# Fitting a nanobody to a STAS/SEC14 domain

An exposed hydrophobic patch bordered by charges sets a binder two tasks: cover the greasy side chains, and leave the polar ones with water or suitable partners. The target here, a STAS/SEC14 domain-containing protein from Asticcacaulis, presents such a site, with phenylalanine, leucine and prolines among several acidic residues and an arginine. All structures and binding outcomes below are computed, not measured.

Target sequence: MRSRLIFSIDEEQKRITVRYIGDISGNEIVTELTKHLESVGDVWLYDMTFDMRRFEGFVPFEELARLAKHWATIAQGRDVGRKVAIVSNDPLVLARANAYSIEFPTRSFRIFQDMADADLWLDGELTESAAKLVS

Starting nanobody (VHH) sequence: QVQLQESGGGLVQAGGSLRLSCAASGSTSSIEAMGWYRQAPGKEREQVAGILSDGSTGYADSVKGRFTISRDNDTVYLQMNSLKPEDTAVYYCAAALSSSSRSYSGIHYWGQGTQVTVSS

Here is the predicted structure of the unmutated complex.
């Protein structure tokens, strides 16, 4: 299976979906993601879904930190409360849950097992039911 | 290179306990994460539990409250309590490395697996 990152944008709803496929390296993920995010006007107003269900790799912490530095430069704190849904059953992703909030302190993070629940949360229809999926 | 060796599997009655061990050897200083995966007959491999080098842990919903992952140096343990027949599977240890090399990715090392059988 070819490893890749798939970036999709819905400008009307201000939503970005990023899919990780295969064992794509942390360096390639951060490089490609930064490039895509820099190309979107007012990107700090977007909610985001990271679909990691087909991800077979691991993002080293140093790469997550590098992404956080780039994002801080792009957003400059203008993204307060914007939602980030992570869709994964990988225990290493679950173990990293607190790091996401520490590295991206202005955004709201939640981890889901499926895309439908992530979509409901982004729609504002699953605020309390995230407790059903809480790690 | 990193080598992973699982031990501690076996046959146990439902409600019982087992403790799995995974000893890592070789170039272990670069290990950032270790975890346990399992594969039951006729099913896809699934994630069970993971531990990061900073001690943070994560669990699949199906095992929360019953399984505990822990680490002592380069050995990772999975304490499995209140075992159910559904926990029957081959359990695999896995390790992911940190890397300053921009080409490195993924879970890179897998153990050979250890069988856990839970009889009803």
């Amino acid at each position: 299976m070819r490893s890749r990152l798939i970036f999709s944008i819905d400008e009307e709803q201000k939503r970005i979906t990023v899919r990780y496929i295969g064992d794509i390296s942390g360096n390639e993920i951060v490089t490609e993601l930064t490039k895509h995010l820099e190309s979107v006007g007012d990107v700090w107003l977007y909610d985001m879904t990271f679909d990691m269900r087909r991800f077979e790799g691991f993002v080293p912490f140093e790469e997550l930190a590098r992404l956080a530095k780039h994002w801080a430069t792009i957003a400059q704190g203008r993204d307060v409360g914007r939602k980030v849904a992570i869709v994964s059953n990988d225990p290493l992703v679950l173990a990293r849950a607190n790091a996401y909030s520490i590295e991206f302190p202005t955004r709201s993070f939640r981890i889901f097992q499926d895309m439908a629940d992530a979509d409901l949360w982004l729609d504002g229809e699953l605020t309390e039911s995230a407790a059903k999926l809480v790690s | 290179q990193v080598q992973l060796q699982e031990s501690g599997g076996g046959l146990v009655q439902a409600g019982g306990s087992l403790r799995l061990s995974c000893a890592a050897s070789g170039s272990t200083s670069s290990i950032e994460a270790m975890g346990w995966y399992r594969q039951a007959p006729g099913k896809e491999r699934e994630q069970v539990a993971g531990i990061l080098s900073d001690g943070s842990t994560g669990y699949a919903d199906s095992v929360k409250g019953r399984f505990t992952i822990s680490r002592d140096n380069d050995t990772v343990y999975l304490q499995m309590n209140s075992l159910k027949p559904e926990d029957t599977a081959v359990y695999y240890c896995a390790a992911a490395l940190s890397s300053s090399s921009r080409s490195y990715s993924g879970i890179h090392y897998w153990g050979q697996g250890t069988q856990v059988t839970v009889s009803s």

Numbering runs sequentially along each chain rather than by an antibody scheme. In the starting model, the binder's Glu32, Ala33, Leu52 and Ala96 gather around target Phe58, and Glu32 forms a salt bridge with target Arg96. Each mutant is made from and compared with the baseline, the best design so far.

## Glycines in CDR2 and CDR3

Problem: Imagine a mutant that differs from the baseline only by G58F. How would its affinity compare?

Solution: Predicted affinity is far lower. Binder Gly58, in CDR2, grazes target Pro91, Leu94 and Ala95, whereas the mutant has no reliable binding geometry. There may be too little room against this helix for an aromatic ring.

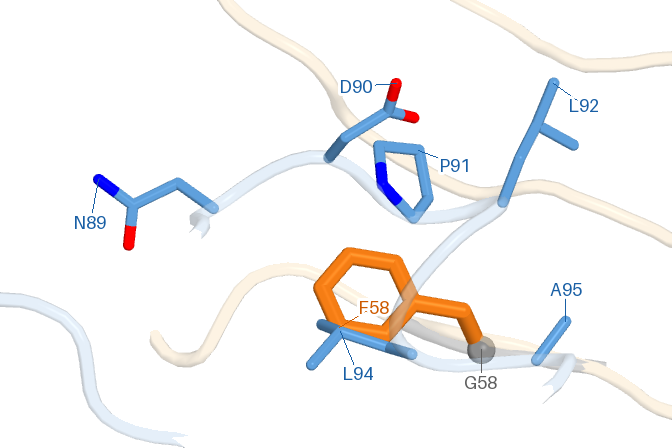
G58F laid onto the earlier pose, with the old residue gray, the new side chain orange and target residues, including Pro91, Leu94 and Ala95, blue. Only one of the repeated predictions is pictured each time, with dashes for its possible hydrogen bonds; only those that persist from model to model count as bonds in the text.

Problem: Does G106F disrupt the binder's association with the target?

Solution: Yes, predicted association is severely disrupted. Binder Gly106, in CDR3, skims target Glu56, Gly57 and Phe58, and with phenylalanine the complex cannot be modelled confidently. Glycine may allow a close approach or a backbone turn that phenylalanine cannot manage.

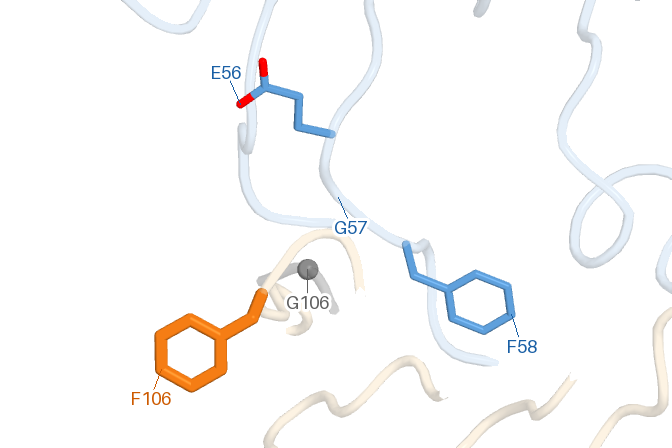
G106F beside target Glu56, Gly57 and Phe58.

Problem: Predict the consequence of G58S/S105V for target engagement.

Solution: Expect much weaker engagement. In the baseline, binder Ser105 hydrogen-bonds to the backbone of target Asp23 and rests on target Ser25. Valine lacks its hydroxyl, while serine at binder position 58 adds bulk beside the target helix. No dependable pose emerges, and either swap could be responsible.

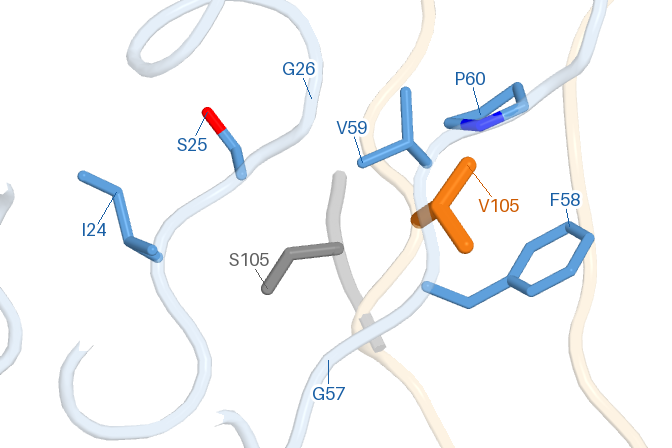
S105V laid onto the earlier pose, near target residues including Ile24, Ser25 and Phe58.

## CDR3 and the acidic edge

Problem: Does S98K impair binding to the target?

Solution: No, it greatly improves predicted binding, and this mutant becomes the baseline. Binder Ser98 only brushes target Pro60, while lysine also reaches lightly to target Glu62. Such slight contact suggests that the benefit comes from a positive charge near an acidic surface, an attraction that needs no tight packing.

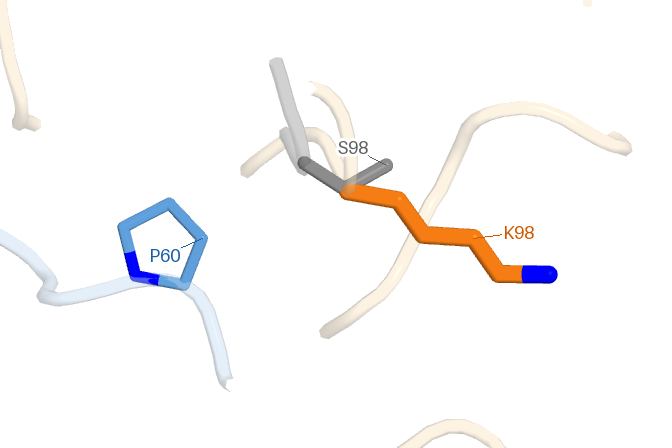
S98K beside target Pro60.

Problem: Does S56T/K98S weaken or strengthen binding?

Solution: It sharply weakens predicted binding. Binder Ser56 lies against target Ala95, but Thr56 meets target Asn98 in a shifted pose. Binder Tyr37 and Gln47 gain contacts, while binder Glu32 stops packing against target Phe61 and binder Asp61 loses its hydrogen bond to target Gln113. Undoing the helpful lysine probably contributes, so threonine's own effect is unclear.

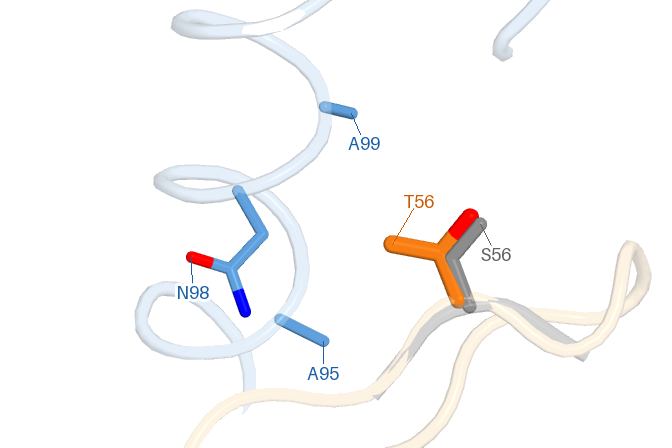
S56T near target Ala95, Asn98 and Ala99, with the old binder laid onto the new pose.

Problem: With K98P, is binding tightened or loosened?

Solution: Greatly loosened, by the look of the prediction, which finds no convincing placement for the binder. The swap removes the positive charge near target Pro60 and Glu62. Proline also restricts the backbone and may distort CDR3.

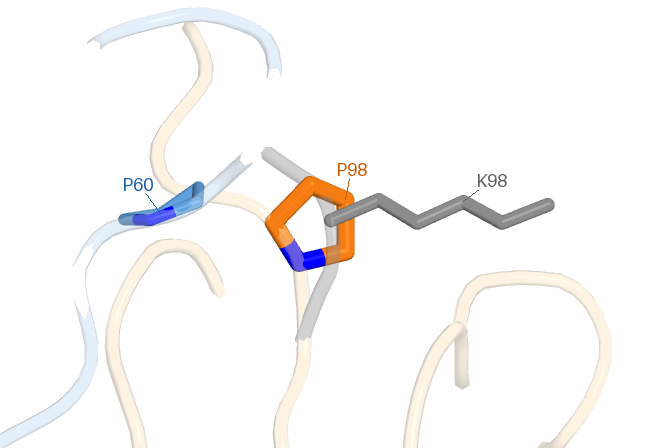
K98P laid onto the earlier pose beside target Pro60.

## Around the target's central phenylalanine

Problem: Imagine the baseline with only A33V changed. How would its affinity compare?

Solution: Computed affinity is far lower. Binder Ala33, in CDR1, nestles against target Phe58 and Leu92, while the valine mutant yields no trustworthy pose. Both side chains are hydrophobic, so the likely trouble is a branched group in a space suited to a methyl.

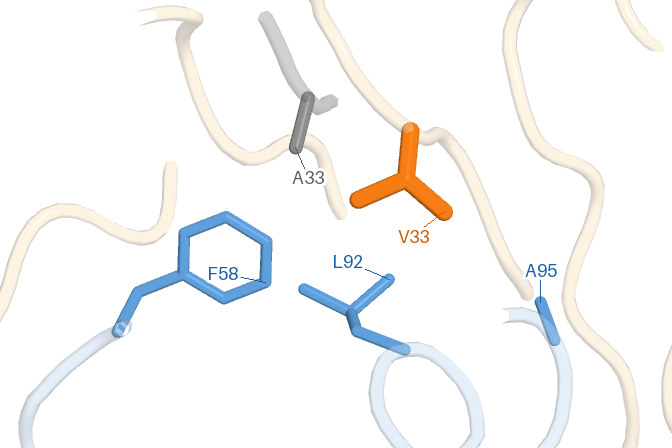
A33V among target Phe58, Leu92 and Ala95.

Problem: Does T57D/L97S disrupt association with the target?

Solution: Yes, modelled association suffers badly. Binder Thr57 grazes target Ala95, and aspartate puts a charge beside both that residue and target Leu94. Binder Leu97 brushes target Phe58 and Pro60, whereas serine keeps no lasting contact.

The pose shifts. Despite new contacts elsewhere, binder Glu32 and Leu52 come off target Phe58, and the salt bridge to target Arg96 breaks. Added polarity near nonpolar surfaces is a plausible cause, but the swaps cannot be separated.

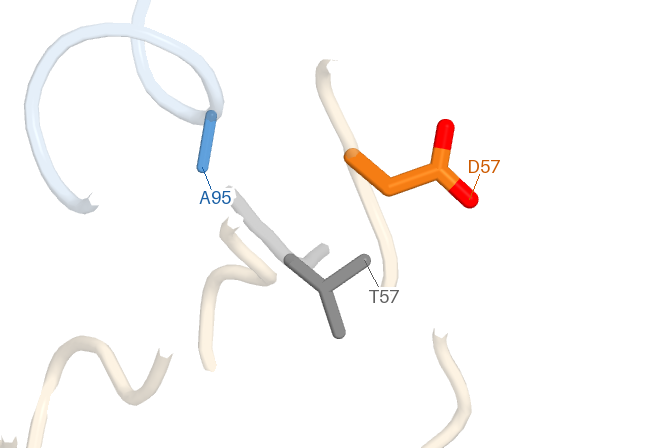
T57D beside target Ala95.

## Along CDR3 and the rim of the site

Problem: Predict the consequence of H108A for target engagement.

Solution: Expect stronger engagement, so Ala108 joins Lys98 in the baseline. Neither histidine nor alanine here touches the target consistently, but binder Ser105 regains its hydrogen bond to the backbone of target Asp23 and adds one to the side chain. The effect appears indirect, perhaps through how CDR3 settles.

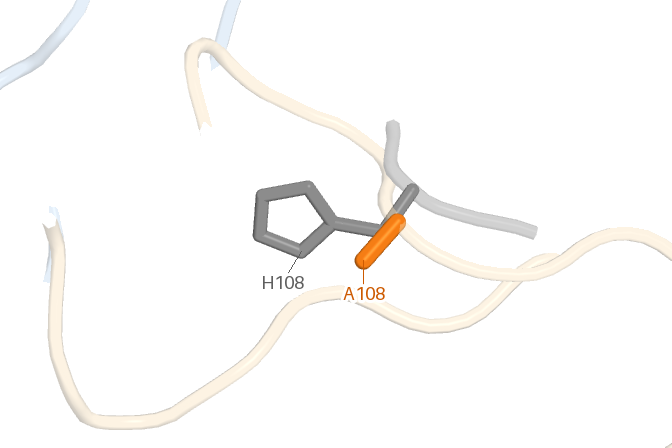
H108A, with no target residue close enough to be drawn.

Problem: Does S99V impair binding to the target?

Solution: Yes, predicted binding is heavily impaired. Binder Ser99 lightly touches target Pro60 and Glu62, and valine leaves the binder's placement uncertain. A small hydroxyl group probably suits this acidic edge better than a branched hydrocarbon does.

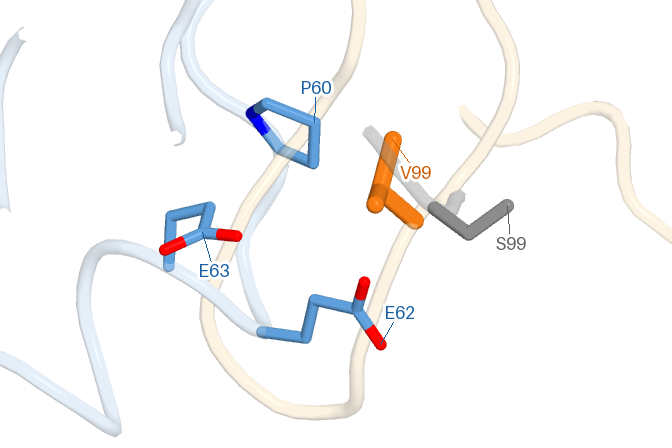
S99V laid onto the earlier pose near target Pro60, Glu62 and Glu63.

Problem: Does M34I/S105A weaken or strengthen binding?

Solution: It strengthens predicted binding, and both swaps enter the baseline. Binder Ile34, like the methionine before it, only grazes target Leu92. Binder Ala105 gives up serine's hydrogen bonds to target Asp23 and its packing along target Asp23, Ile24 and Ser25, keeping just a light touch on Ser25. The contacts do not explain the gain, and neither swap can be credited alone.

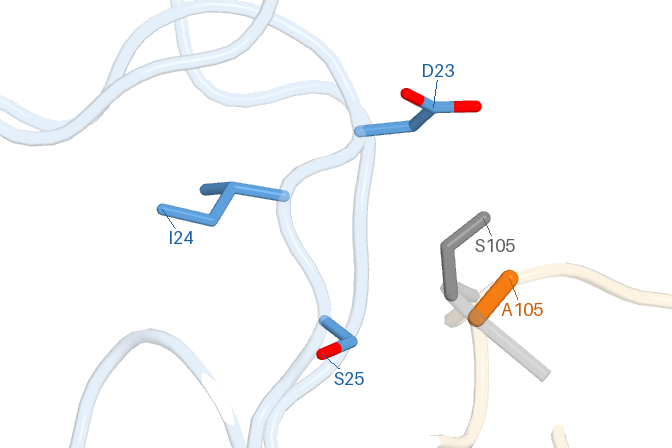
S105A beside target Asp23, Ile24 and Ser25.

## CDR2 against the target helix

Problem: With L52M, is binding tightened or loosened?

Solution: Loosened, according to the prediction. Binder Leu52 sits against target Phe58, Ala95 and Arg96. Methionine keeps the first two but no longer packs against Arg96, suggesting that leucine's branched shape fills this spot better than a flexible, unbranched chain.

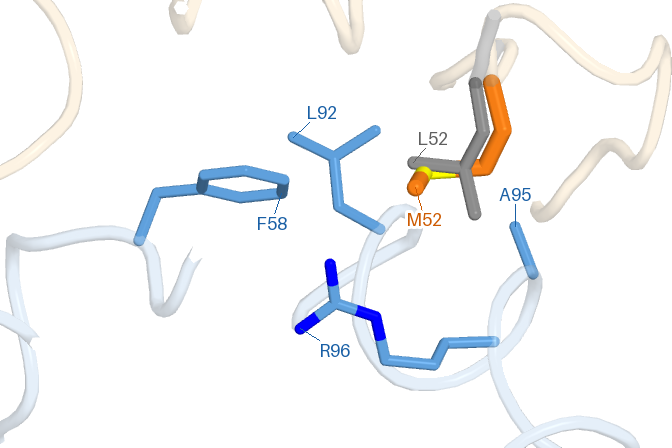
L52M among target Phe58, Leu92, Ala95 and Arg96.

Problem: Imagine a mutant that differs from the baseline only by G50P. How would its affinity compare?

Solution: Predicted affinity is far lower. Proline presses against target Pro91 and Leu92, which binder Gly50 merely skims. Meanwhile, binder Gln47 trades target Asp90 for Leu92, binder Ala33 loses its packing with Leu92, and binder Leu52 loses its packing with target Phe58. The local gain seems to displace more valuable contacts.

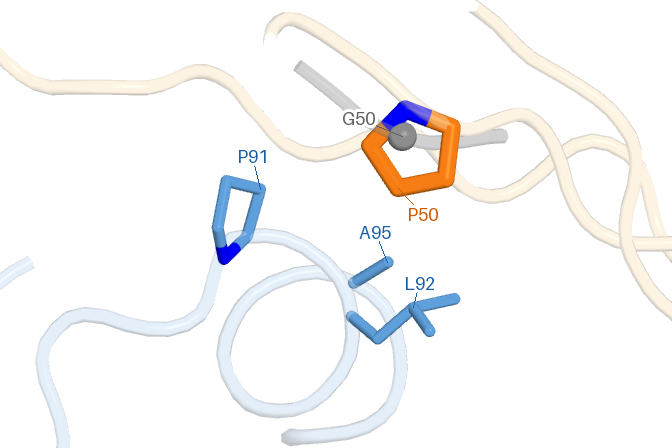
G50P beside target Pro91, Leu92 and Ala95.

## Light contacts in the loops

Problem: Does R102K disrupt association with the target?

Solution: No, predicted association is about the same, and the baseline keeps arginine. Binder Arg102 brushes target Asn27 and Glu28, while lysine brushes target Ser25 and Asn27. Exchanging long, positive side chains probably matters little at so loose a contact.

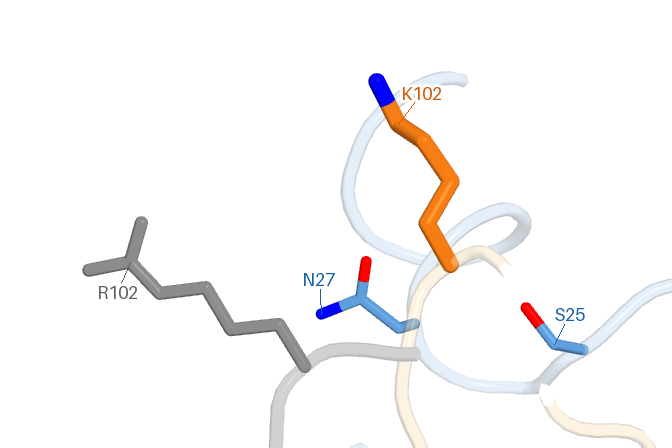
R102K near target Ser25 and Asn27, with the old binder laid onto the new pose.

Problem: Predict the consequence of G58A/Y104W for target engagement.

Solution: Expect much weaker engagement. Binder Gly58 lies by the target helix and binder Tyr104 grazes target Ser25, and enlarging both leaves no credible pose. Every mutant replacing Gly58 fares poorly, which fits a shortage of space there, although tryptophan could also cause this loss.

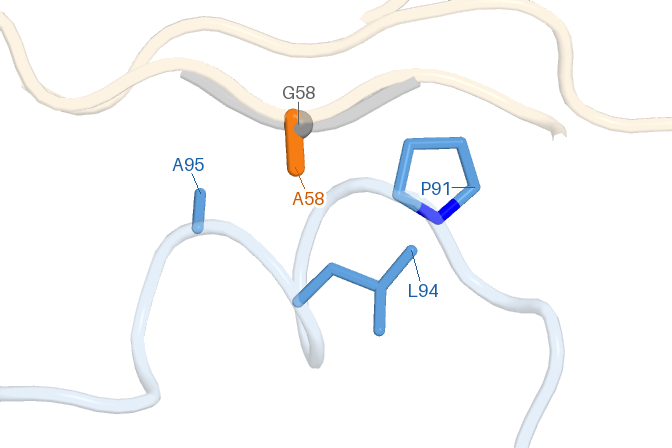
G58A laid onto the earlier pose near target Pro91, Leu94 and Ala95.

Problem: Does L97D impair binding to the target?

Solution: Yes, computed binding is strongly impaired. Binder residue 97 touches target Pro60 only lightly as either leucine or aspartate, yet binder Glu32 loses its salt bridge with target Arg96. A new negative charge near a hydrophobic patch and an acidic edge may unsettle the neighbouring binder loops.

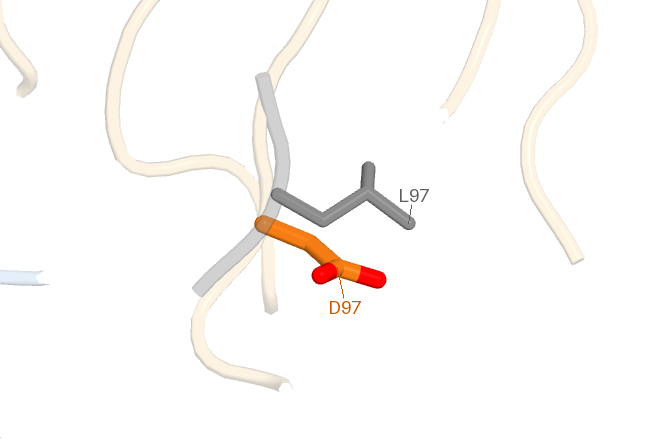
L97D, with no target residue close enough to be drawn.

## The whole interface

The best design overall carries M34I/S98K/S105A/H108A. Its predicted binding is far better than that of the starting nanobody, and its interface is modelled with confidence.

Final sequence: QVQLQESGGGLVQAGGSLRLSCAASGSTSSIEAIGWYRQAPGKEREQVAGILSDGSTGYADSVKGRFTISRDNDTVYLQMNSLKPEDTAVYYCAAALKSSSRSYAGIAYWGQGTQVTVSS

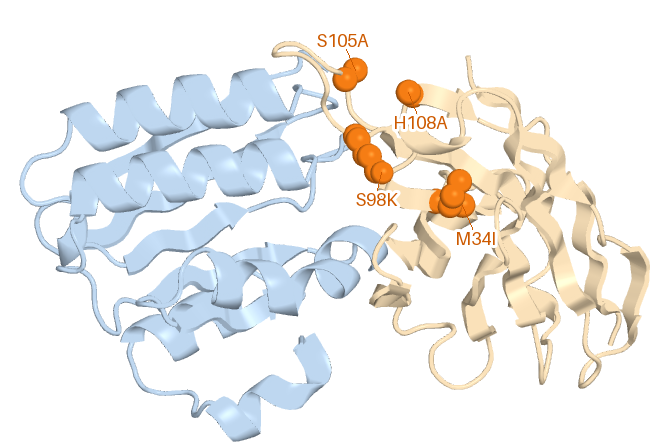
The final complex, with the target pale blue, the binder pale orange and side chains that differ from the start as orange spheres.

The predictions favor a close hydrophobic fit around target Phe58, supplied by the binder's small Ala33 and Ala96 and its branched Leu52. Beside them, acidic binder Glu32 packs against target Phe58, Pro60 and Phe61, hydrogen-bonds to the Phe61 backbone and pairs with target Arg96. Further support comes from binder Gln47 on target Asp90 and Pro91, binder Ser56 on target Ala95, and a hydrogen bond from binder Asp61 to target Gln113.

Facing the acidic edge, they favor a positive lysine at binder position 98 and a small, polar serine at 99, which in the final model packs against target Pro60 and Glu62 and hydrogen-bonds to target Glu63. They also favor binder Ala108 and the pairing of Ile34 with Ala105, and accept arginine or lysine at 102.

On the binder, the predictions argue against replacing Gly50, Gly58 or Gly106, and against valine at 33 or 99, methionine at 52, aspartate at 97 or proline at 98. In these models, new contacts elsewhere do not make up for losing the packing around target Phe58 or the salt bridge to target Arg96.